# Reading side-chain swaps in a nanobody against an Lrp/AsnC regulator

The target is an Lrp/AsnC family transcriptional regulator from Rhodosalinus, or possibly one domain of it.

Target sequence: MSTLVFVQLRCKPGTTYQVAEEIVLREIQSELYSTSGEWDLLMKLYIPEGEDVGKFINEKVLDIPGIERSLTTLTFKVF

Starting nanobody, numbered sequentially along the chain: DVQLQASGGGSVQAGGSLRLSCVASQNLSSPILWGWYRQVPGSQRERVALILFGGPENAGSVEGRFTISRDNAKNSIYLQMNNLKPEDSAVYYCRAFPSPSYWGQGTQVTVSS

Backbone model:
């Protein structure tokens, strides 16, 4: 069973759309939103069964040029 | 919900041309991605040509031969495929993001030598 996580991203000024494009091209997200406030993007994604969440995010997301900070939120239950 | 309908495939000889169309059932205001993928049986789906925020981008294997364009008035994108080669034979799929949850049927392109 895959693990549902949310990732918030803070992007270098002027790079948010390029980061969003790369996320979509990598086909890692289920949903992707531009947000106001401290974070620039909110991503919903499913981590494949058997994958280490931290390793997956580090390898598939965090090497995208333009990302300055990230916050991964694990989920435990869907109501 | 938005539906995407791909059409325009067919059979041509090598060196020939085809023009694919993809029509959305309603206006896609600002998709991150709208474009074409293709798949040969037994292989993974691959990118062909996409319209992104920075404009059109082609896969290297079709660079100079294929041109993607968008007509907002018709809720459509097109793929003009010139100088077709047998290796371009595949089912061509239209995709957008945000997009419907399935790929649809695609349109078959067959290029004979």
């Amino acid at each position: 069973m895959s693990t549902l996580v949310f990732v918030q991203l803070r992007c270098k000024p002027g790079t948010t759309y390029q980061v969003a494009e790369e996320i979509v091209l990598r086909e890692i997200q289920s949903e992707l939103y531009s947000t106001s406030g401290e974070w620039d993007l909110l991503m919903k994604l499913y981590i494949p069964e058997g994958e280490d969440v931290g390793k997956f995010i580090n390898e598939k997301v965090l090497d995208i040029p333009g990302i300055e900070r990230s916050l991964t939120t694990l989920t435990f239950k869907v109501f | 919900d938005v539906q995407l309908q791909a059409s325009g495939g067919g059979s041509v000889q090598a060196g020939g041309s085809l023009r694919l169309s993809c029509v959305a059932s309603q206006n896609l205001s600002s998709p991150i991605l709208w474009g074409w993928y293709r798949q040969v049986p037994g292989s993974q789906r691959e990118r062909v040509a996409l319209i992104l925020f920075g404009g059109p981008e082609n896969a290297g294997s079709v660079e100079g031969r294929f041109t993607i364009s968008r007509d907002n008035a018709k809720n459509s994108i097109y793929l003009q495929m010139n100088n077709l080669k047998p290796e371009d034979s595949a089912v061509y799929y239209c995709r957008a993001f945000p997009s419907p949850s399935y790929w649809g049927q695609g349109t078959q392109v067959t290029v004979s030598s």

All structures and outcomes here come from comparing predicted complexes, not from measurement.

## 1. Positions 32 and 100

Is a variant with isoleucine 32 to phenylalanine and proline 100 to arginine predicted to outperform the reference, the best design so far? In the binder's CDR1, Ile32 rests on the target's helical Ala20, Glu21 and Val24. Pro100, in CDR3, has no steady contact.

Prediction: No, it underperforms, so the starting design remains the reference. No reliable pose emerges, and neither swap can be blamed separately.

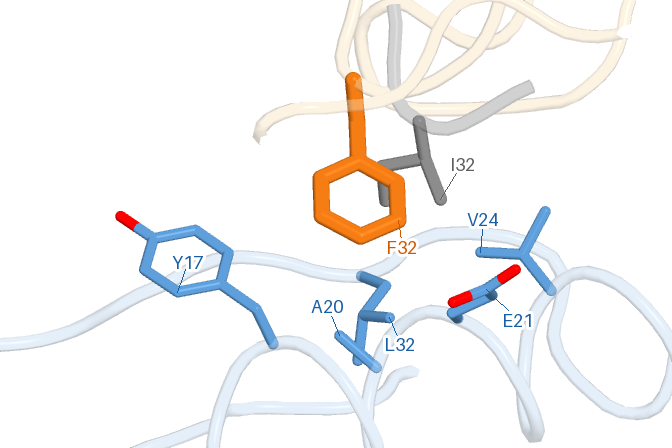
Isoleucine 32 to phenylalanine near target Ala20, Glu21 and Val24, with the old side chain gray, the new one orange and target residues blue. The close-ups each come from a single predicted structure, whose polar contacts are dashed; a bond that most other predictions lack is treated as absent in the text.

## 2. Position 33

Does the leucine 33 to isoleucine variant bind less well in the model? Leu33, in CDR1, lies against target Val24.

Prediction: Yes, less well. Its placement is uncertain. The two residues are equally large and greasy, so shape probably matters here.

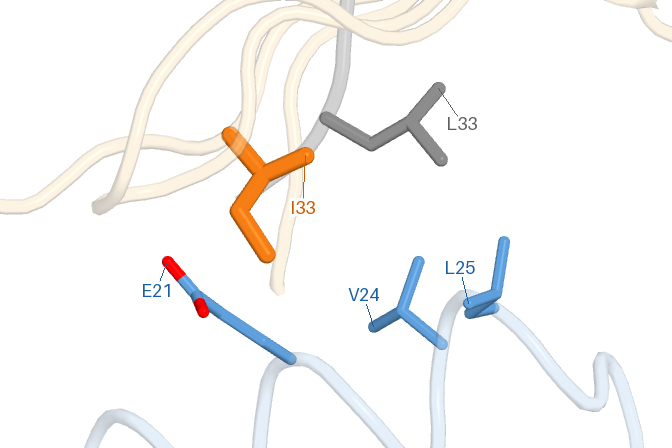
Leucine 33 to isoleucine near target Val24 and Leu25.

## 3. Positions 32 and 52

Would isoleucine 32 to methionine with leucine 52 to asparagine be expected to bind less well? Ile32 covers target Ala20, Glu21 and Val24, while CDR2's Leu52 meets target Leu25.

Prediction: Yes, less well, with no dependable pose. Either a more flexible chain at 32 or a polar one at 52 could loosen the hydrophobic packing.

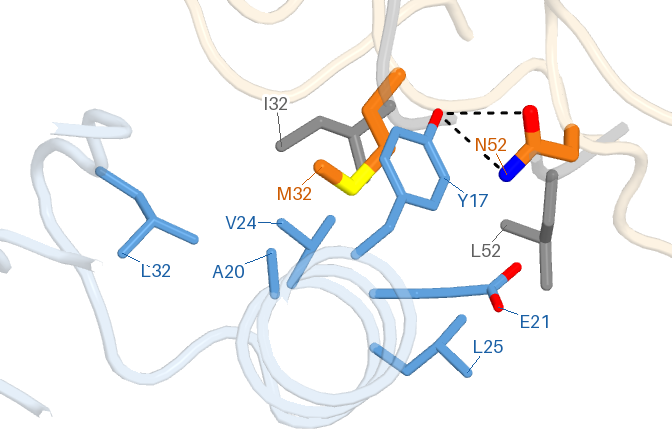
Isoleucine 32 to methionine and leucine 52 to asparagine near target Ala20, Val24 and Leu25.

## 4. Position 97

Does phenylalanine 97 to valine hurt predicted binding? This CDR3 ring touches the target's Val24, Gln29 and Leu32.

Prediction: Yes, it hurts. The complex cannot be placed with confidence. Valine is probably too short to bridge the target's helix, loop and strand.

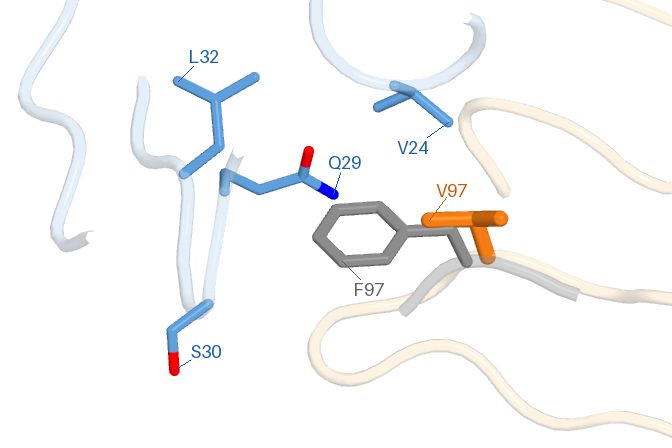
Phenylalanine 97 to valine near target Val24, Gln29 and Leu32.

## 5. Position 32

Is isoleucine 32 to lysine predicted to enhance affinity, reduce it or leave it alone? Ile32 sits on target Ala20, Glu21 and Val24.

Prediction: Affinity-reducing, with no trustworthy pose. Although Glu21 offers an opposite charge, a charged tip probably suits the nonpolar Ala20 and Val24 poorly.

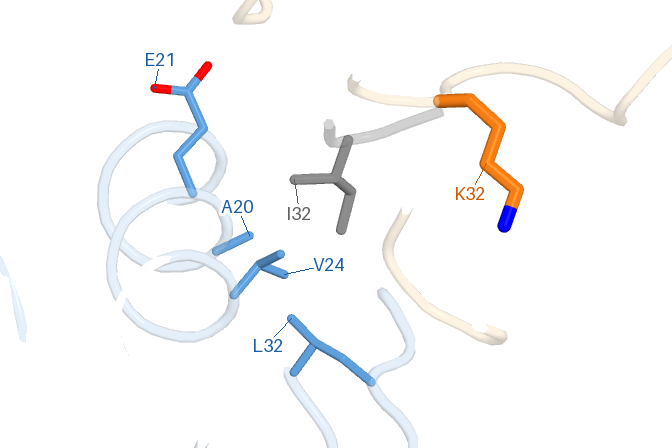
Isoleucine 32 to lysine, laid onto the earlier design's pose, near target Ala20, Glu21 and Val24.

## 6. Positions 54 and 100

With glycine 54 to serine and proline 100 to arginine, would you expect a stronger or weaker binder? CDR2's Gly54 only grazes target Glu21, and Pro100 has no lasting partner.

Prediction: Stronger, and both swaps enter the reference. Ser54 hydrogen-bonds to Glu21 through backbone and side chain. Arg100 and Phe97 now touch target Glu31, and the binder's Ser99 pairs backbone to backbone with target Leu32. Both loops seem better anchored, though the credit cannot be divided.

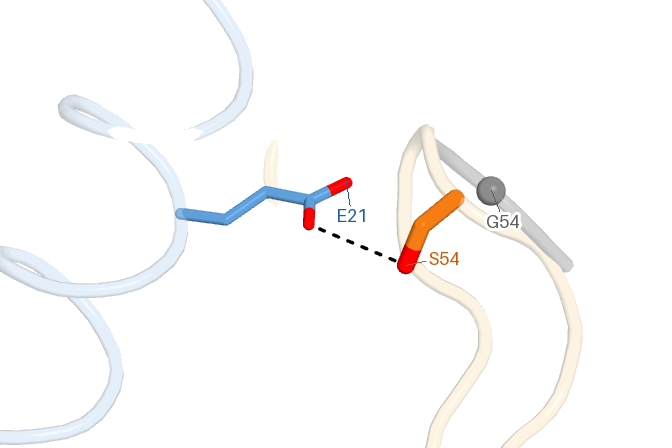
Glycine 54 to serine beside target Glu21.

## 7. Position 53

Is the phenylalanine 53 to proline variant predicted to outperform the new reference? Phe53, in CDR2, leans on target Tyr17 and Glu21, and its backbone hydrogen-bonds to Glu21.

Prediction: No, it underperforms. Proline touches both residues but has no backbone NH to donate, which likely explains the lost bond. The binder's Ile32 also leaves Glu21, while its Glu57 comes close to that like charge.

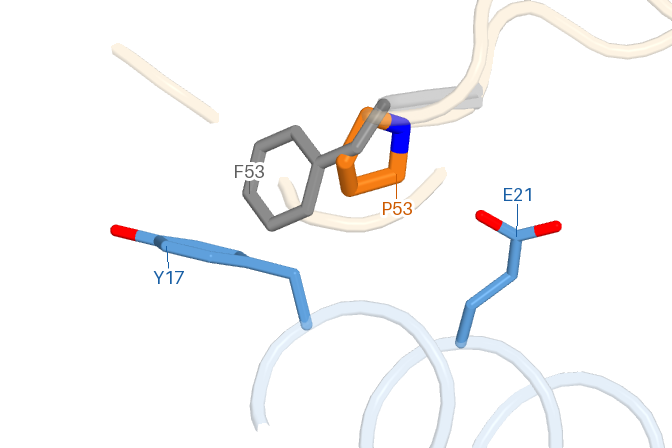
Phenylalanine 53 to proline beside target Tyr17 and Glu21.

## 8. Position 34

Does the tryptophan 34 to leucine variant bind less well in the model? Trp34, in CDR1, makes no consistent target contact.

Prediction: Yes, less well. Leucine makes none either, but Phe97 loses target Glu31. The large ring may support neighbouring binder residues.

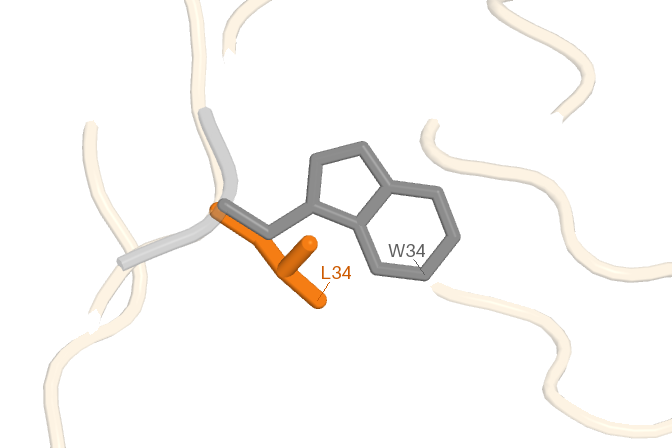
Tryptophan 34 to leucine, with no target residue close enough to draw.

## 9. Position 95

Would arginine 95 to glutamate be expected to bind less well? Arg95, in CDR3, hydrogen-bonds to the backbone of target Val24 and lies against target Glu27.

Prediction: No, it would bind better, and it becomes the reference. Glu95 has no steady target contact, but framework Arg47 gains a salt bridge to Glu27. The binder's Ile32 trades target Glu21 for target Leu32, and Arg100 eases off Glu31. Removing Arg95 may free Glu27 for a better partner.

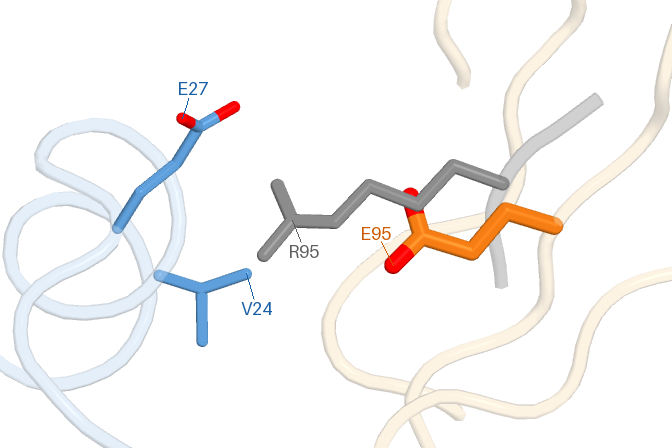
Arginine 95 to glutamate near target Val24 and Glu27.

## 10. Position 53

Does phenylalanine 53 to proline hurt predicted binding in this background? Phe53 now rests on target Tyr17 and keeps its backbone bond to Glu21.

Prediction: Yes, it hurts. Proline touches only Glu21, without the bond, and the binder's Glu57 again approaches that acid. The missing NH is a likely cause both times.

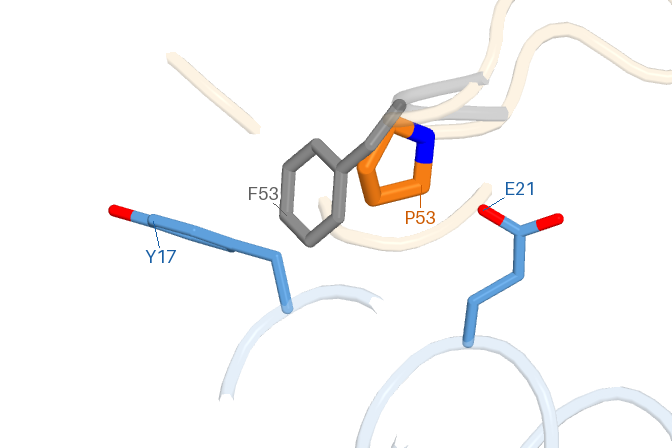
Phenylalanine 53 to proline near target Tyr17 and Glu21.

## 11. Positions 32 and 57

How would you categorise the computed effect of isoleucine 32 to phenylalanine with glutamate 57 to arginine? Ile32 contacts target Ala20, Val24 and Leu32. Glu57, in CDR2, has no steady contact.

Prediction: Affinity-reducing. Phe32 touches Glu21 instead of target Leu32, and Arg57 merely brushes Leu25. The ring may fit poorly, but this pair alone cannot establish that.

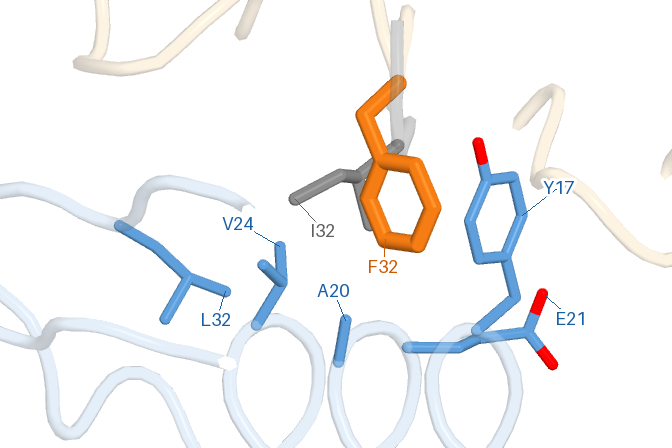
Isoleucine 32 to phenylalanine near target Ala20, Glu21, Val24 and Leu32.

## 12. Positions 53 and 100

With phenylalanine 53 to histidine and arginine 100 to tyrosine, would you expect a stronger or weaker binder? Phe53 engages target Tyr17 and Glu21, while Arg100 skims target Ser30 and Glu31.

Prediction: Much weaker. His53 keeps the same contacts, Tyr100 settles against Glu31, and Ile32 replaces Leu52 in packing against target Glu21. These small shifts do not explain so large a drop.

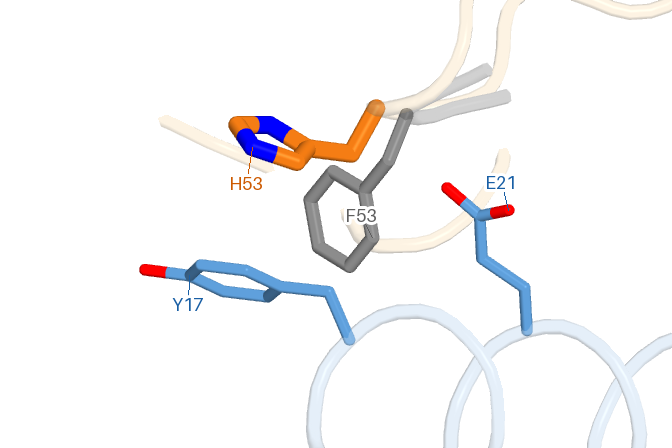
Phenylalanine 53 to histidine beside target Tyr17 and Glu21.

## 13. Position 33

Is the leucine 33 to phenylalanine variant predicted to outperform the reference? Leu33's partner is still target Val24.

Prediction: No, it underperforms. Phe33 keeps Val24, but the binder's adjacent Ile32 loses target Ala20. Together with the isoleucine result, this suggests a site that is particular about shape.

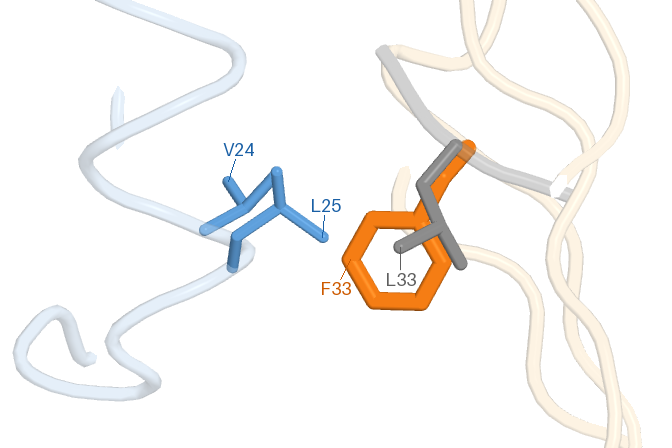
Leucine 33 to phenylalanine near target Val24 and Leu25.

## 14. Positions 53 and 100

Does the variant with phenylalanine 53 to lysine and arginine 100 to valine bind less well in the model? Phe53 meets target Tyr17 and Glu21, and Arg100 lightly touches target Ser30 and Glu31.

Prediction: Yes, less well. Lys53 retains Tyr17 and the backbone bond, and Val100 contacts Glu31. Tyr17 may prefer a nonpolar ring, or the charge at 100 may be missed.

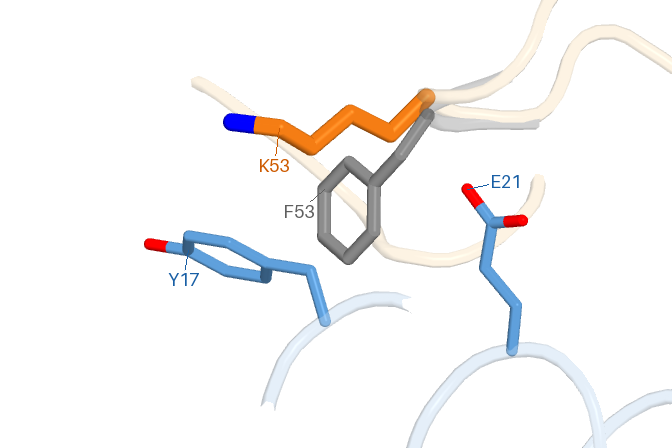
Phenylalanine 53 to lysine beside target Tyr17 and Glu21.

## 15. Positions 32 and 99

Would isoleucine 32 to phenylalanine with serine 99 to glycine be expected to bind less well? Ile32 touches target Ala20, Val24 and Leu32. CDR3's Ser99 bonds to that leucine's backbone and rests on target Tyr33.

Prediction: Yes, far less well. Phe32 again exchanges target Leu32 for Glu21. Gly99 keeps the backbone bond but loses Tyr33, and its flexibility may add to the cost.

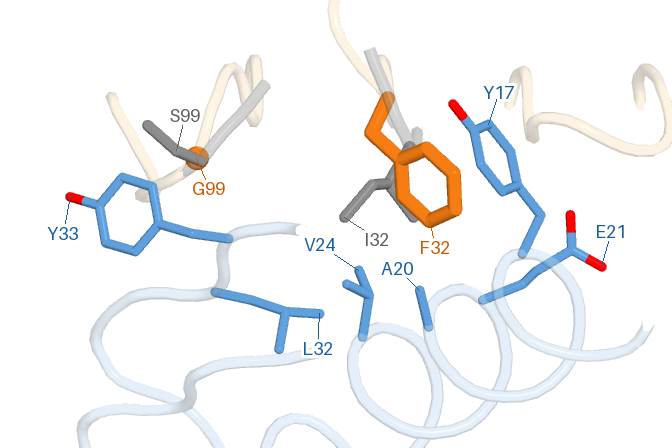
Isoleucine 32 to phenylalanine and serine 99 to glycine near target Val24, Leu32 and Tyr33.

## 16. Position 57

Does glutamate 57 to arginine, on its own, hurt predicted binding? Glu57 has no regular partner on the target.

Prediction: No, it helps, and it joins the reference. Arg57 forms a salt bridge with target Glu21, so charge complementarity is the likely gain. Variant 11 differs only by having Phe32, which implicates that ring in its loss.

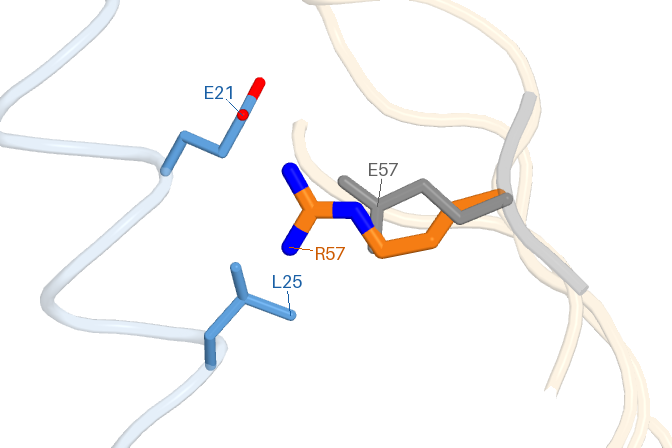
Glutamate 57 to arginine near target Glu21 and Leu25.

## 17. Position 34

How would you categorise the computed effect of tryptophan 34 to leucine now? Trp34 still has no steady target contact.

Prediction: Strongly affinity-reducing. Leu34 touches nothing steadily, yet Arg47 stops packing on target Leu25, Arg57 loses its bridge to Glu21, and Phe97 leaves Glu31. Such scattered losses suggest that tryptophan braces the binding face.

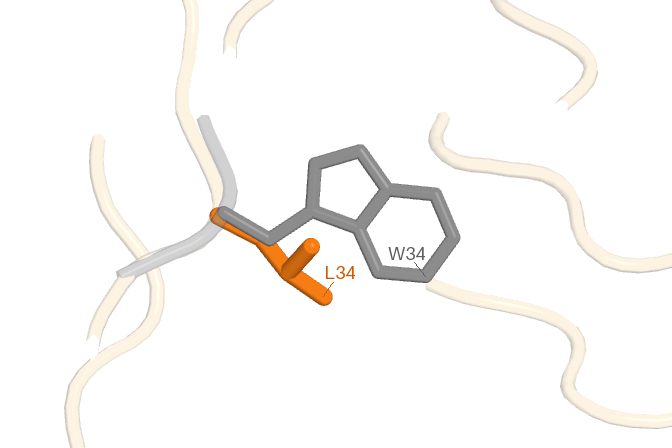
Tryptophan 34 to leucine, with no target residue near enough to show.

## 18. Position 32

With isoleucine 32 to proline, would you expect a stronger or weaker binder? Ile32 fits against target Ala20, Val24 and Leu32.

Prediction: Much weaker. Pro32 holds none of them, and Arg57's salt bridge disappears too. Proline probably lacks the reach and may distort CDR1.

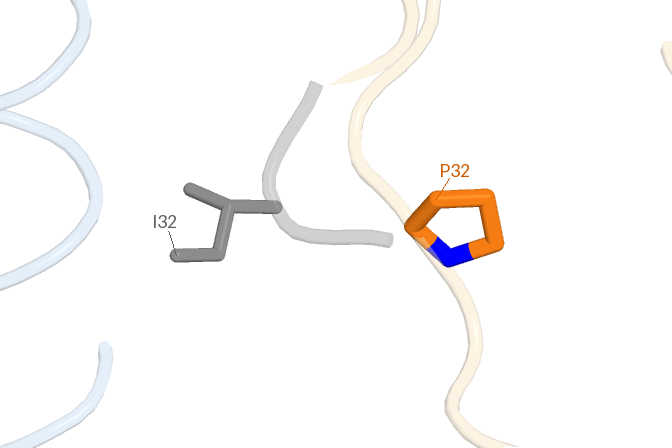
Isoleucine 32 to proline, with the old binder laid onto the new pose and no target residue close enough to draw.

## 19. Position 99

Is the serine 99 to tryptophan variant predicted to outperform the reference? Ser99 pairs with the backbone of target Leu32 and touches target Tyr33.

Prediction: No, performance is on par, and serine stays. Trp99 keeps both contacts, suggesting that there is room for bulk here but little to gain from it.

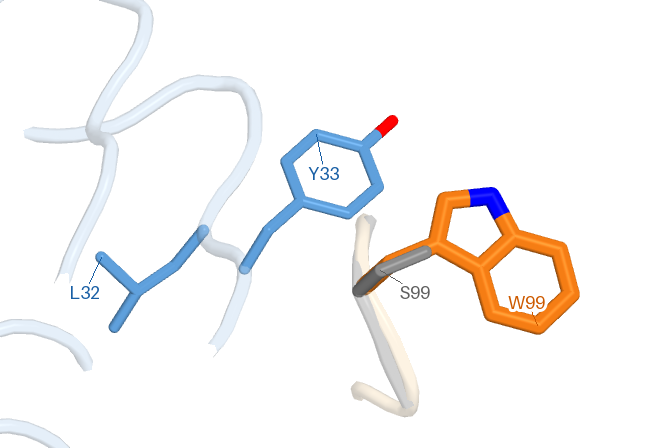
Serine 99 to tryptophan beside target Leu32 and Tyr33.

## What this target wants from a binder

The best design is variant 16, which carries glycine 54 to serine, glutamate 57 to arginine, arginine 95 to glutamate and proline 100 to arginine. It is predicted to bind far better than the start, with moderate confidence in the modelled interface.

Final sequence: DVQLQASGGGSVQAGGSLRLSCVASQNLSSPILWGWYRQVPGSQRERVALILFSGPRNAGSVEGRFTISRDNAKNSIYLQMNNLKPEDSAVYYCEAFPSRSYWGQGTQVTVSS

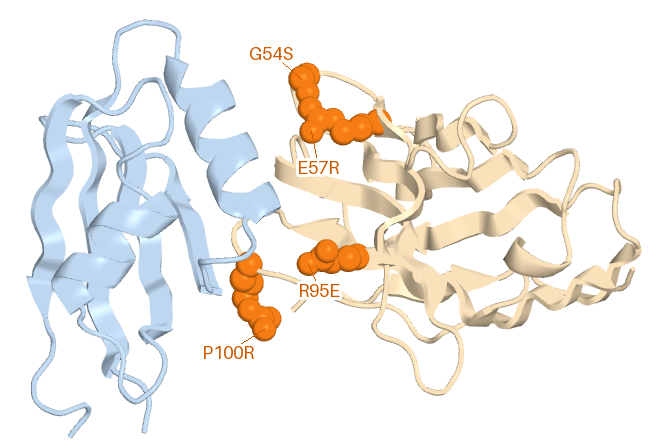
The final complex, with the target pale blue, the binder pale orange and the side chains that differ from the start as orange spheres.

The predictions favor a well-fitted hydrophobic centre. The binder's Ile32, Leu33 and Phe97 surround target Val24, while Leu52 covers target Leu25 and Phe53 covers target Tyr17. Trp34 appears to support them without touching the target.

Around that centre, they favor partners for the target's acids. Glu21 takes hydrogen bonds from the backbone at binder position 53 and from Ser54, plus a salt bridge from Arg57. Glu27 pairs with Arg47, with glutamate preferred over arginine at binder position 95. Position 99 pairs with the target's strand through its backbone and accepts serine or tryptophan.

The predictions disfavor phenylalanine, lysine or proline at binder position 32, reshaping Leu33, shrinking Trp34 or Phe97, proline at 53, and an acid at 57 near the target's Glu21.